# Mutating a minibinder against a DUF2147 protein

Our target was a DUF2147 domain-containing protein from Hyphomicrobiales.

Target sequence: MIDLLASSIVAVFTGLLSGPSAMATPFGIWQRADAQIEARFYPCGDKLCARVTAAKDKTARVRSGTALIQSAAKTGHNMWEGPVLDIDSSRTVAGVITLQGSETLSLKGCTATVFCRIDTWHRVK

Starting minibinder: MDEFELVDEMEEAAKKNPKYAKLFEELKRFFKENNAEDFGKMPGALSILMRYYREQKEILKKQ

Predicted structure:
Amino acid sequence: MIDLLASSIVAVFTGLLSGPSAMATPFGIWQRADAQIEARFYPCGDKLCARVTAAKDKTARVRSGTALIQSAAKTGHNMWEGPVLDIDSSRTVAGVITLQGSETLSLKGCTATVFCRIDTWHRVK
Amino acid sequence: MDEFELVDEMEEAAKKNPKYAKLFEELKRFFKENNAEDFGKMPGALSILMRYYREQKEILKKQ
């Protein structure tokens, strides 16, 4: 009896997890692949925002609270565009954010159109 | 010096001098043809940028 009730709760969670295309979201806590930076990705109106939540090294020129994405507009399926902070150069560049499944996010930053860096981010939560 | 910082400096110089503008357009074409989407996938990208930056400076010295 208790196992059936726990199975019902698990089924609710499984239902949420078993709808991966509908539940793929950019929102949550993400970590850059080099593990130096964590950020919260969150809705800001109908746009995508992000702020740094942890940085391992003060030489990284960013701190908790730093705006990584100030307001990126959705431009396609799993794609957002807007100004982003390139953490390594401390410059705001033209950004493209792409959700590549529920656990991987690509953040591409470009200057002068053709000079781009792509950072891979992995979901923490 | 970061690659984006170098590019920005070269772009600002290109706005001021047509010879720099020509060189910067050549640099953009080179990167588009050889490494269109990610500096991290192009070995030696910083070295290439530094070479073009130095060529800009040499053009100025010849004037």

The structures and binding outcomes that follow were all predicted by computation, and none was measured.

## D2L/D38N

The first mutant, D2L/D38N, was disfavored by the calculation relative to the starting design, which remained our baseline. Both binder aspartates sat in loops. D2 had formed a salt bridge with target R117 and touched S89, though it lay near the like charge of D86. D38 had rested against target I118 and hydrogen-bonded to its backbone. The mutant could not be placed reliably, so we had no new contacts to inspect. Leucine cannot form a salt bridge, which suggested one cost, but either mutation could have been responsible.

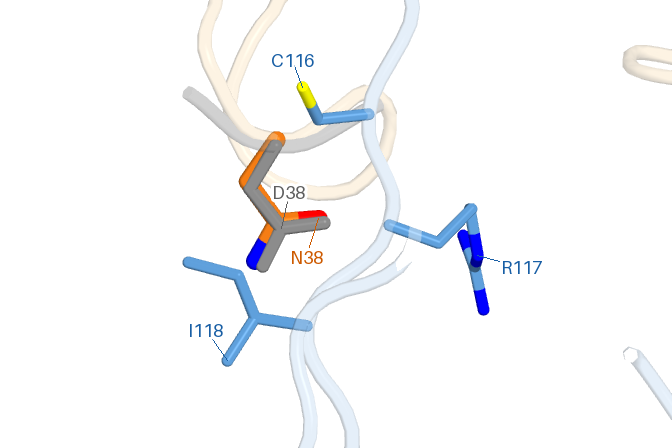
D38N near target C116, R117 and I118, with the old side chain in gray, the new one in orange and target residues in blue. These views use one predicted model apiece and draw its polar contacts as dashes; the description keeps to bonds found in a majority of the models.

## V7A

With V7A alone, the modelled interaction got weaker, and the baseline stood. In the binder's first helix, V7 had lain against target T111 and F115. Alanine offers less nonpolar surface, which may have mattered with these particular neighbors, but the mutant's binding position was too uncertain to tell.

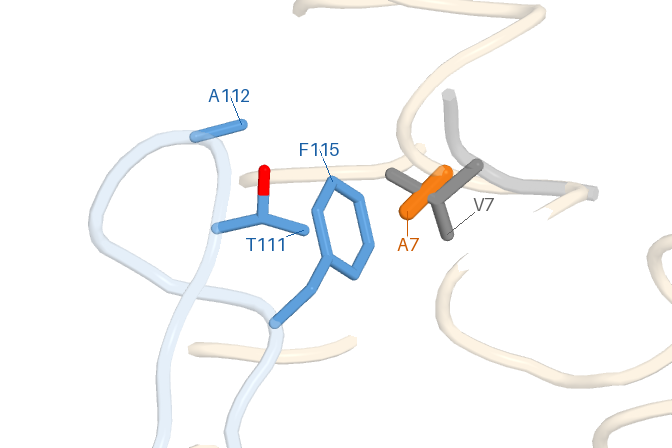
V7A beside target T111, A112 and F115.

## E11D/L27F/F31E/K32Y

The predicted effect of E11D/L27F/F31E/K32Y was strongly negative, and we kept none of it. Binder E11 and K32 had only grazed target A112 and V114, whereas L27 and F31, in the second helix, had both leaned on target F115. No dependable complex emerged. A carboxylate beside that aromatic ring was a plausible culprit, as was crowding from the larger residue at 27.

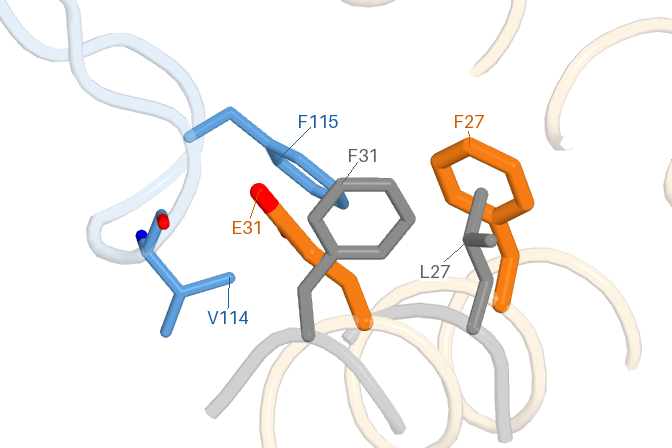
F31E and L27F overlaid on the baseline pose, with target V114 and F115.

## F4Y/E5K/F31Y

F4Y/E5K/F31Y was expected to reduce affinity and was also set aside. Binder F4, in the first helix, had covered a broad target patch including D86, V93, T111, F115 and R117. Its neighbor E5 had touched target R91, and F31 had met F115. The new pose was uncertain, so we could only infer that the tyrosine hydroxyls fitted poorly, or that lysine was unwelcome beside a positive arginine.

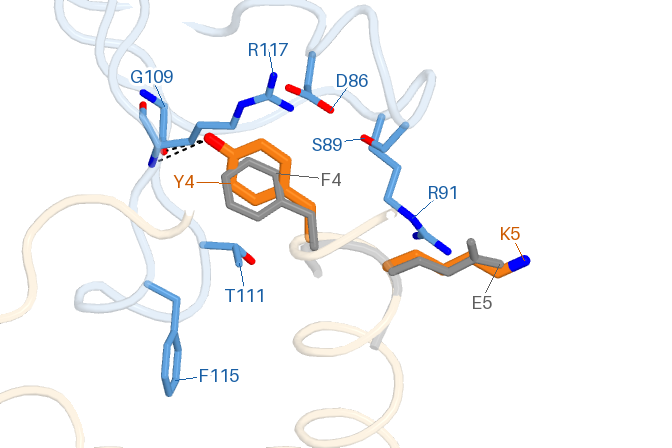
F4Y and E5K among target residues including D86, R91, T111, F115 and R117.

## L27Q

The modelled interface deteriorated with L27Q, leaving the baseline unchanged. Here a single mutation replaced a binder leucine that touched target F115 with a polar amide. Although the calculation found no trustworthy pose, the result suggested that this position needed a nonpolar partner for the ring.

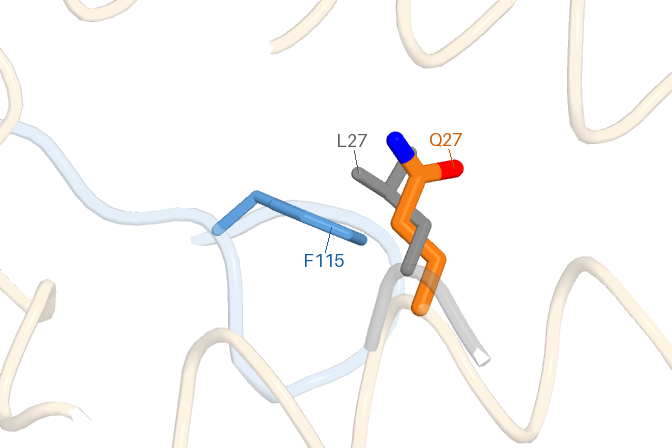
L27Q next to target F115.

## F4I/E12K

F4I/E12K was favored by the calculation and became the new baseline. Binder I4 gave up most of the phenylalanine's broad patch, touching target S89, R91 and T111 instead. K12 came near the like charge of R91, hardly an obvious benefit, where E12 had made no steady contact.

Now look at the rest of that helix. Binder E5 and E9 both gained salt bridges to target R91, and E11 settled against A112, although D8 lost its packing with R91 and D38 its hydrogen bond to I118. Perhaps the smaller residue let the helix sit differently, but this mutant did not separate the two mutations.

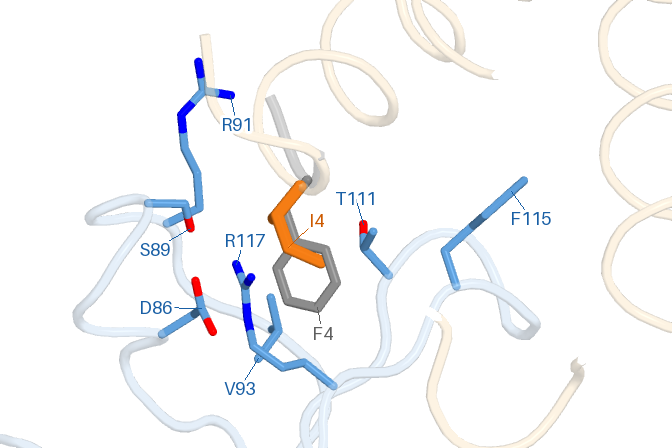
F4I among target residues including D86, S89, R91, V93, T111 and F115.

## A36I

For A36I the predicted effect was positive, so we carried it forward. In a binder loop, A36 had brushed target V114 and C116, and the isoleucine only brushed V114. The contacts did not explain the gain.

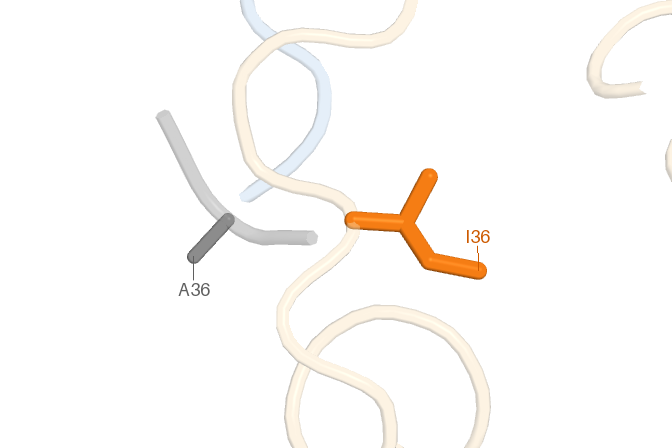
A36I, with the previous binder overlaid on the new pose and no target residue near enough to draw.

## V7A/A13E/M42Y

The modelled interaction got stronger with V7A/A13E/M42Y, and all three mutations joined the baseline. Binder A7 kept the contact with target F115 but lost T111. Positions 13 and 42 had no steady target contact before or after. Meanwhile, binder I4 moved from target R91 toward D86 and C116, and E9 added packing against R91.

Recall that V7A alone had been disfavored. The new isoleucine at 4 might have changed what position 7 needed, or the accompanying mutations might have outweighed a continuing cost.

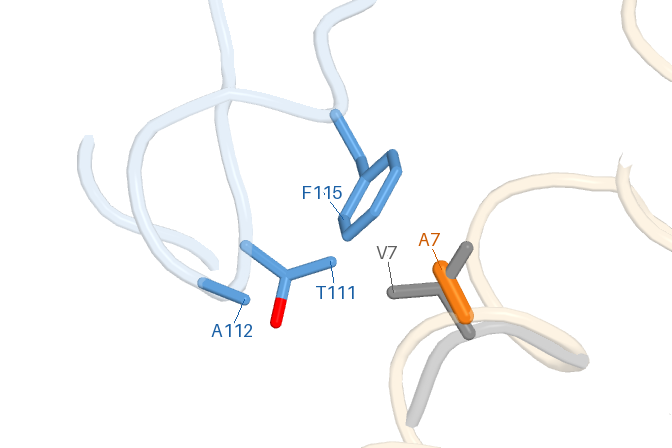
V7A in this mutant, beside target T111, A112 and F115.

## E9I

E9I was strongly disfavored by the calculation, and the glutamate stayed. On the binder's first helix, E9 had both lain along target R91 and formed a salt bridge with it, while isoleucine made no steady contact. Binder I4 and D8 gained packing against R91, but D8 lost its hydrogen bond to target T111, and D2 and E11 slipped away from S89 and A112. In this background, the charge pair seemed to help hold the helix in position.

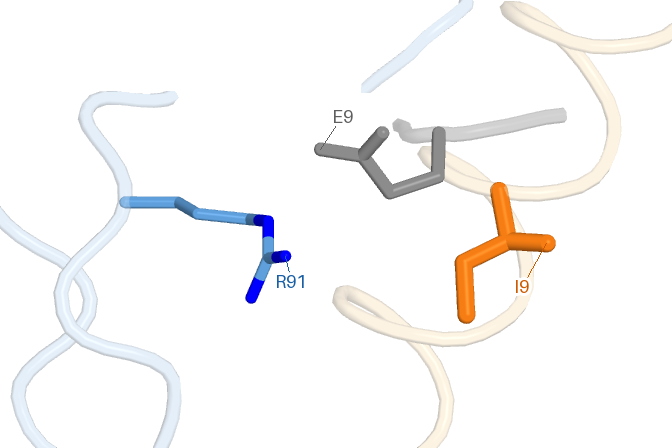
E9I beside target R91.

## F24N/F31N/D38P

F24N/F31N/D38P was expected to reduce affinity sharply, and we did not keep it. Binder F24 had contacted target A112 and F115, F31 had contacted F115, and D38 had touched I118 and hydrogen-bonded to its backbone. The mutant had no reliable placement. Trading two aromatic rings for small amides probably stripped nonpolar cover from F115, and proline may also have disturbed the loop.

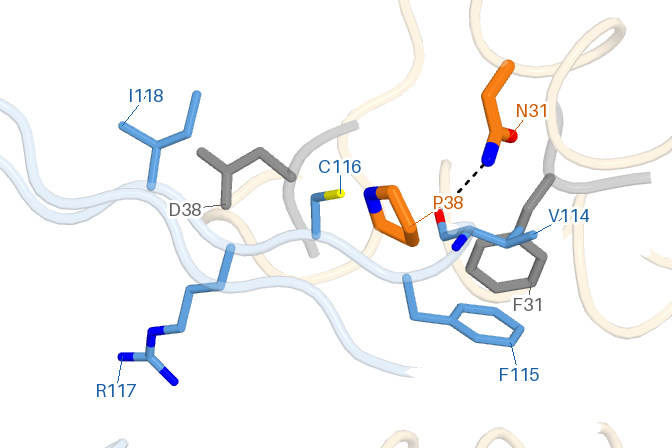
D38P and F31N near the target stretch from V114 to I118.

## K32I/F39P/Q56M/L60A

With K32I/F39P/Q56M/L60A the modelled interface improved, giving us a new baseline. Binder I32 rested on target V114, a natural nonpolar match, where lysine had made no steady contact. In the loop, F39 had touched target F115 and made a backbone hydrogen bond with C116, whereas proline, which lacks a backbone NH, only skimmed C116.

Notice what took its place. Binder E37 now made a backbone hydrogen bond with target C116, lay against it, and formed a salt bridge with K108. Binder I4 lost its contact with target T111, and D38 its packing with I118. Positions 56 and 60, in the third helix, stayed clear of the target. The rearranged loop and the V114 contact were both plausible contributors.

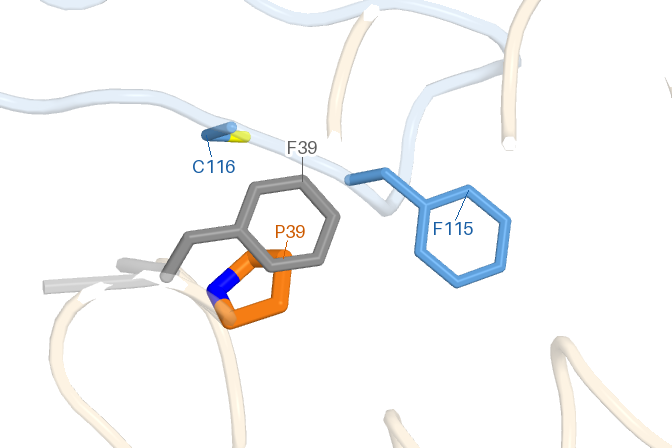
F39P beside target F115 and C116.

## E9I/E11F/Y20I

E9I/E11F/Y20I was expected to enhance affinity, and we adopted it. Binder I9 again gave up the salt bridge, keeping only a glancing contact with target R91. F11 lay against target A112, where E11 had both touched the residue and hydrogen-bonded to its backbone. Position 20 made no steady contact in either form. Elsewhere, binder I4 gained contact with target F115, and D8 with R91.

So a mutation that had been very costly alone was tolerated here. The aromatic ring on A112 might have compensated, with E5 and D8 still serving R91, but the baseline had changed too, and nothing isolated the cause.

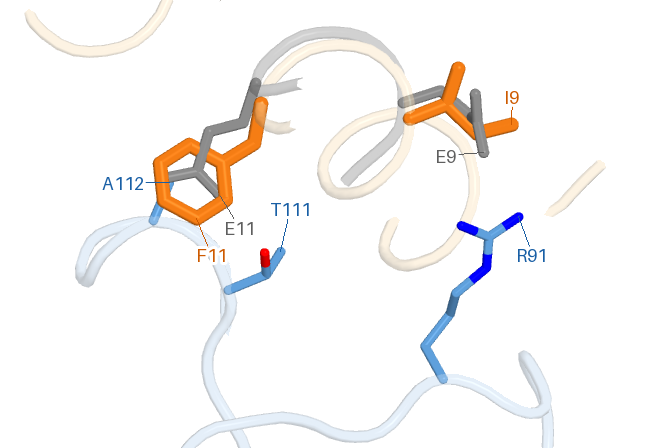
E11F and E9I near target R91, T111 and A112.

## D2Q/I4D/A7T/K28V

The modelled interaction got much weaker with D2Q/I4D/A7T/K28V, so the baseline held. Binder D2 had paired with target R117, I4 had touched S89, F115, C116 and R117, A7 had met F115, and K28 had lain across V114 and F115. The new arrangement could not be determined with confidence. Likely costs included the lost salt bridge and an aspartate placed at a packing position near target D86.

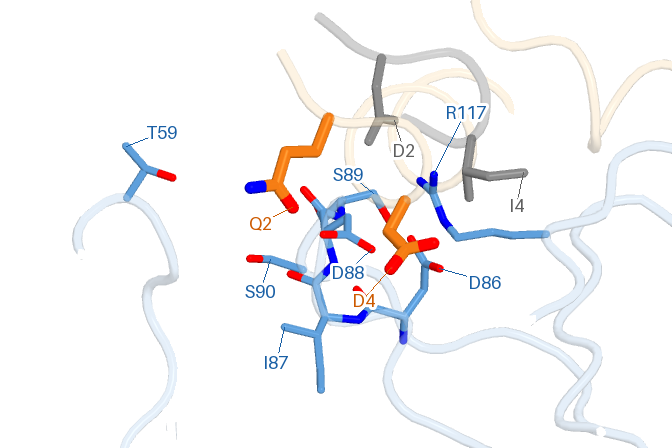
I4D and D2Q overlaid on the baseline pose, near target residues including D86, D88, S89 and R117.

## I4F

The reversion I4F had a negative predicted effect, and isoleucine was retained. The binder's phenylalanine recovered its broad patch, including target D86, V93, G109 and T111, but left S89. Binder D2 also moved away from target S89 and D86, while E5 gained contact with S89 and D38 with I118. This single mutation showed that the calculation preferred isoleucine here despite its smaller footprint, possibly because the helix seated better.

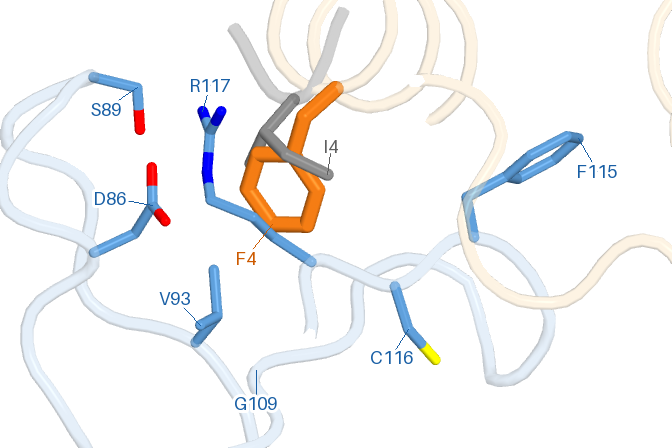
I4F among target D86, S89, V93, G109, F115, C116 and R117.

## E5D/F31I/L49W

Under E5D/F31I/L49W the modelled interface deteriorated markedly, and the baseline was unchanged. The shorter binder D5 lost the salt bridge that E5 had made with target R91. I31 still touched target F115 and added V114, and W49, in the third helix, touched F115 as leucine had. Binder D2 and I4 both lost target S89, while D38 gained packing with I118. The shortened reach toward R91 was one possible cause, and a poorer fit around F115 was another.

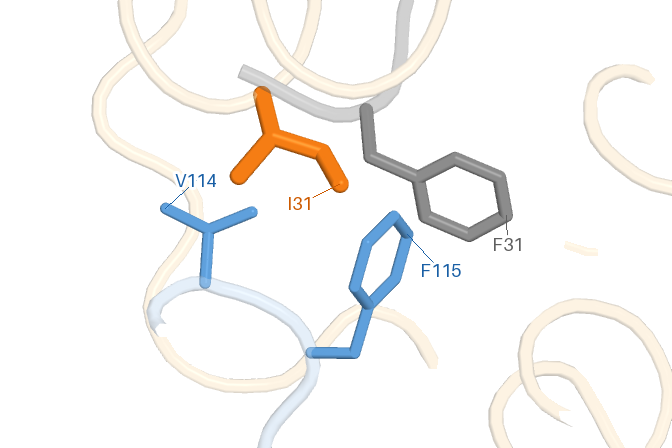
F31I beside target V114 and F115.

## I32V/E37D

I32V/E37D was heavily disfavored by the calculation and was not carried forward. Each mutation removed just one carbon. Binder I32 had reached target V114, while E37 had formed a salt bridge with K108, hydrogen-bonded to C116 through the backbone, and touched C116 and I118. With no credible pose for the mutant, we could only infer that side-chain length mattered at one or both positions.

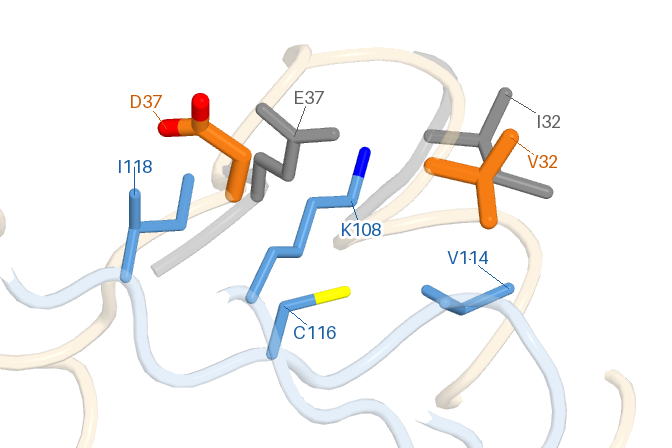
E37D and I32V overlaid on the baseline pose, with target K108, V114, C116 and I118.

## The final design

The best design was the baseline established by E9I/E11F/Y20I. Its predicted binding was far stronger than that of the starting design, and its interface was modelled with confidence.

Final sequence: MDEIELADIMFKEAKKNPKIAKLFEELKRFFIENNIEDPGKYPGALSILMRYYREMKEIAKKQ

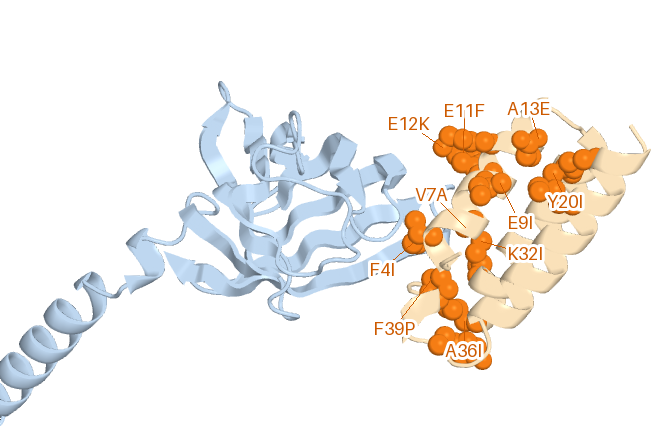
The final complex, with the target in pale blue, the binder in pale orange and side chains that differ from the start as orange spheres.

## What this target wants from a binder

The predictions favored a largely nonpolar cradle around target F115, built from binder I4, A7, F24, L27, F31, L49 and the side chain of K28. F11 and I32 extended it over target A112 and V114. Single mutations supported leucine over glutamine at 27, isoleucine over phenylalanine at 4, and, for unclear reasons, isoleucine over alanine at 36.

Around that cradle, the favored designs offered acids to the target's basic residues: binder D2 to R117, E5 and D8 to R91, and E37 to K108. Hydrogen bonds completed the interface, from binder D8 to target T111, from the E37 backbone to C116, and from D38 and K41 to the I118 backbone.

The calculations argued against polar replacements in the cradle and against shortening E5, I32 or E37, though most of that evidence came from combined mutations. They also cautioned against judging a mutation out of context, since V7A and E9I were each disfavored alone, yet both belonged to the design with the best predicted binding.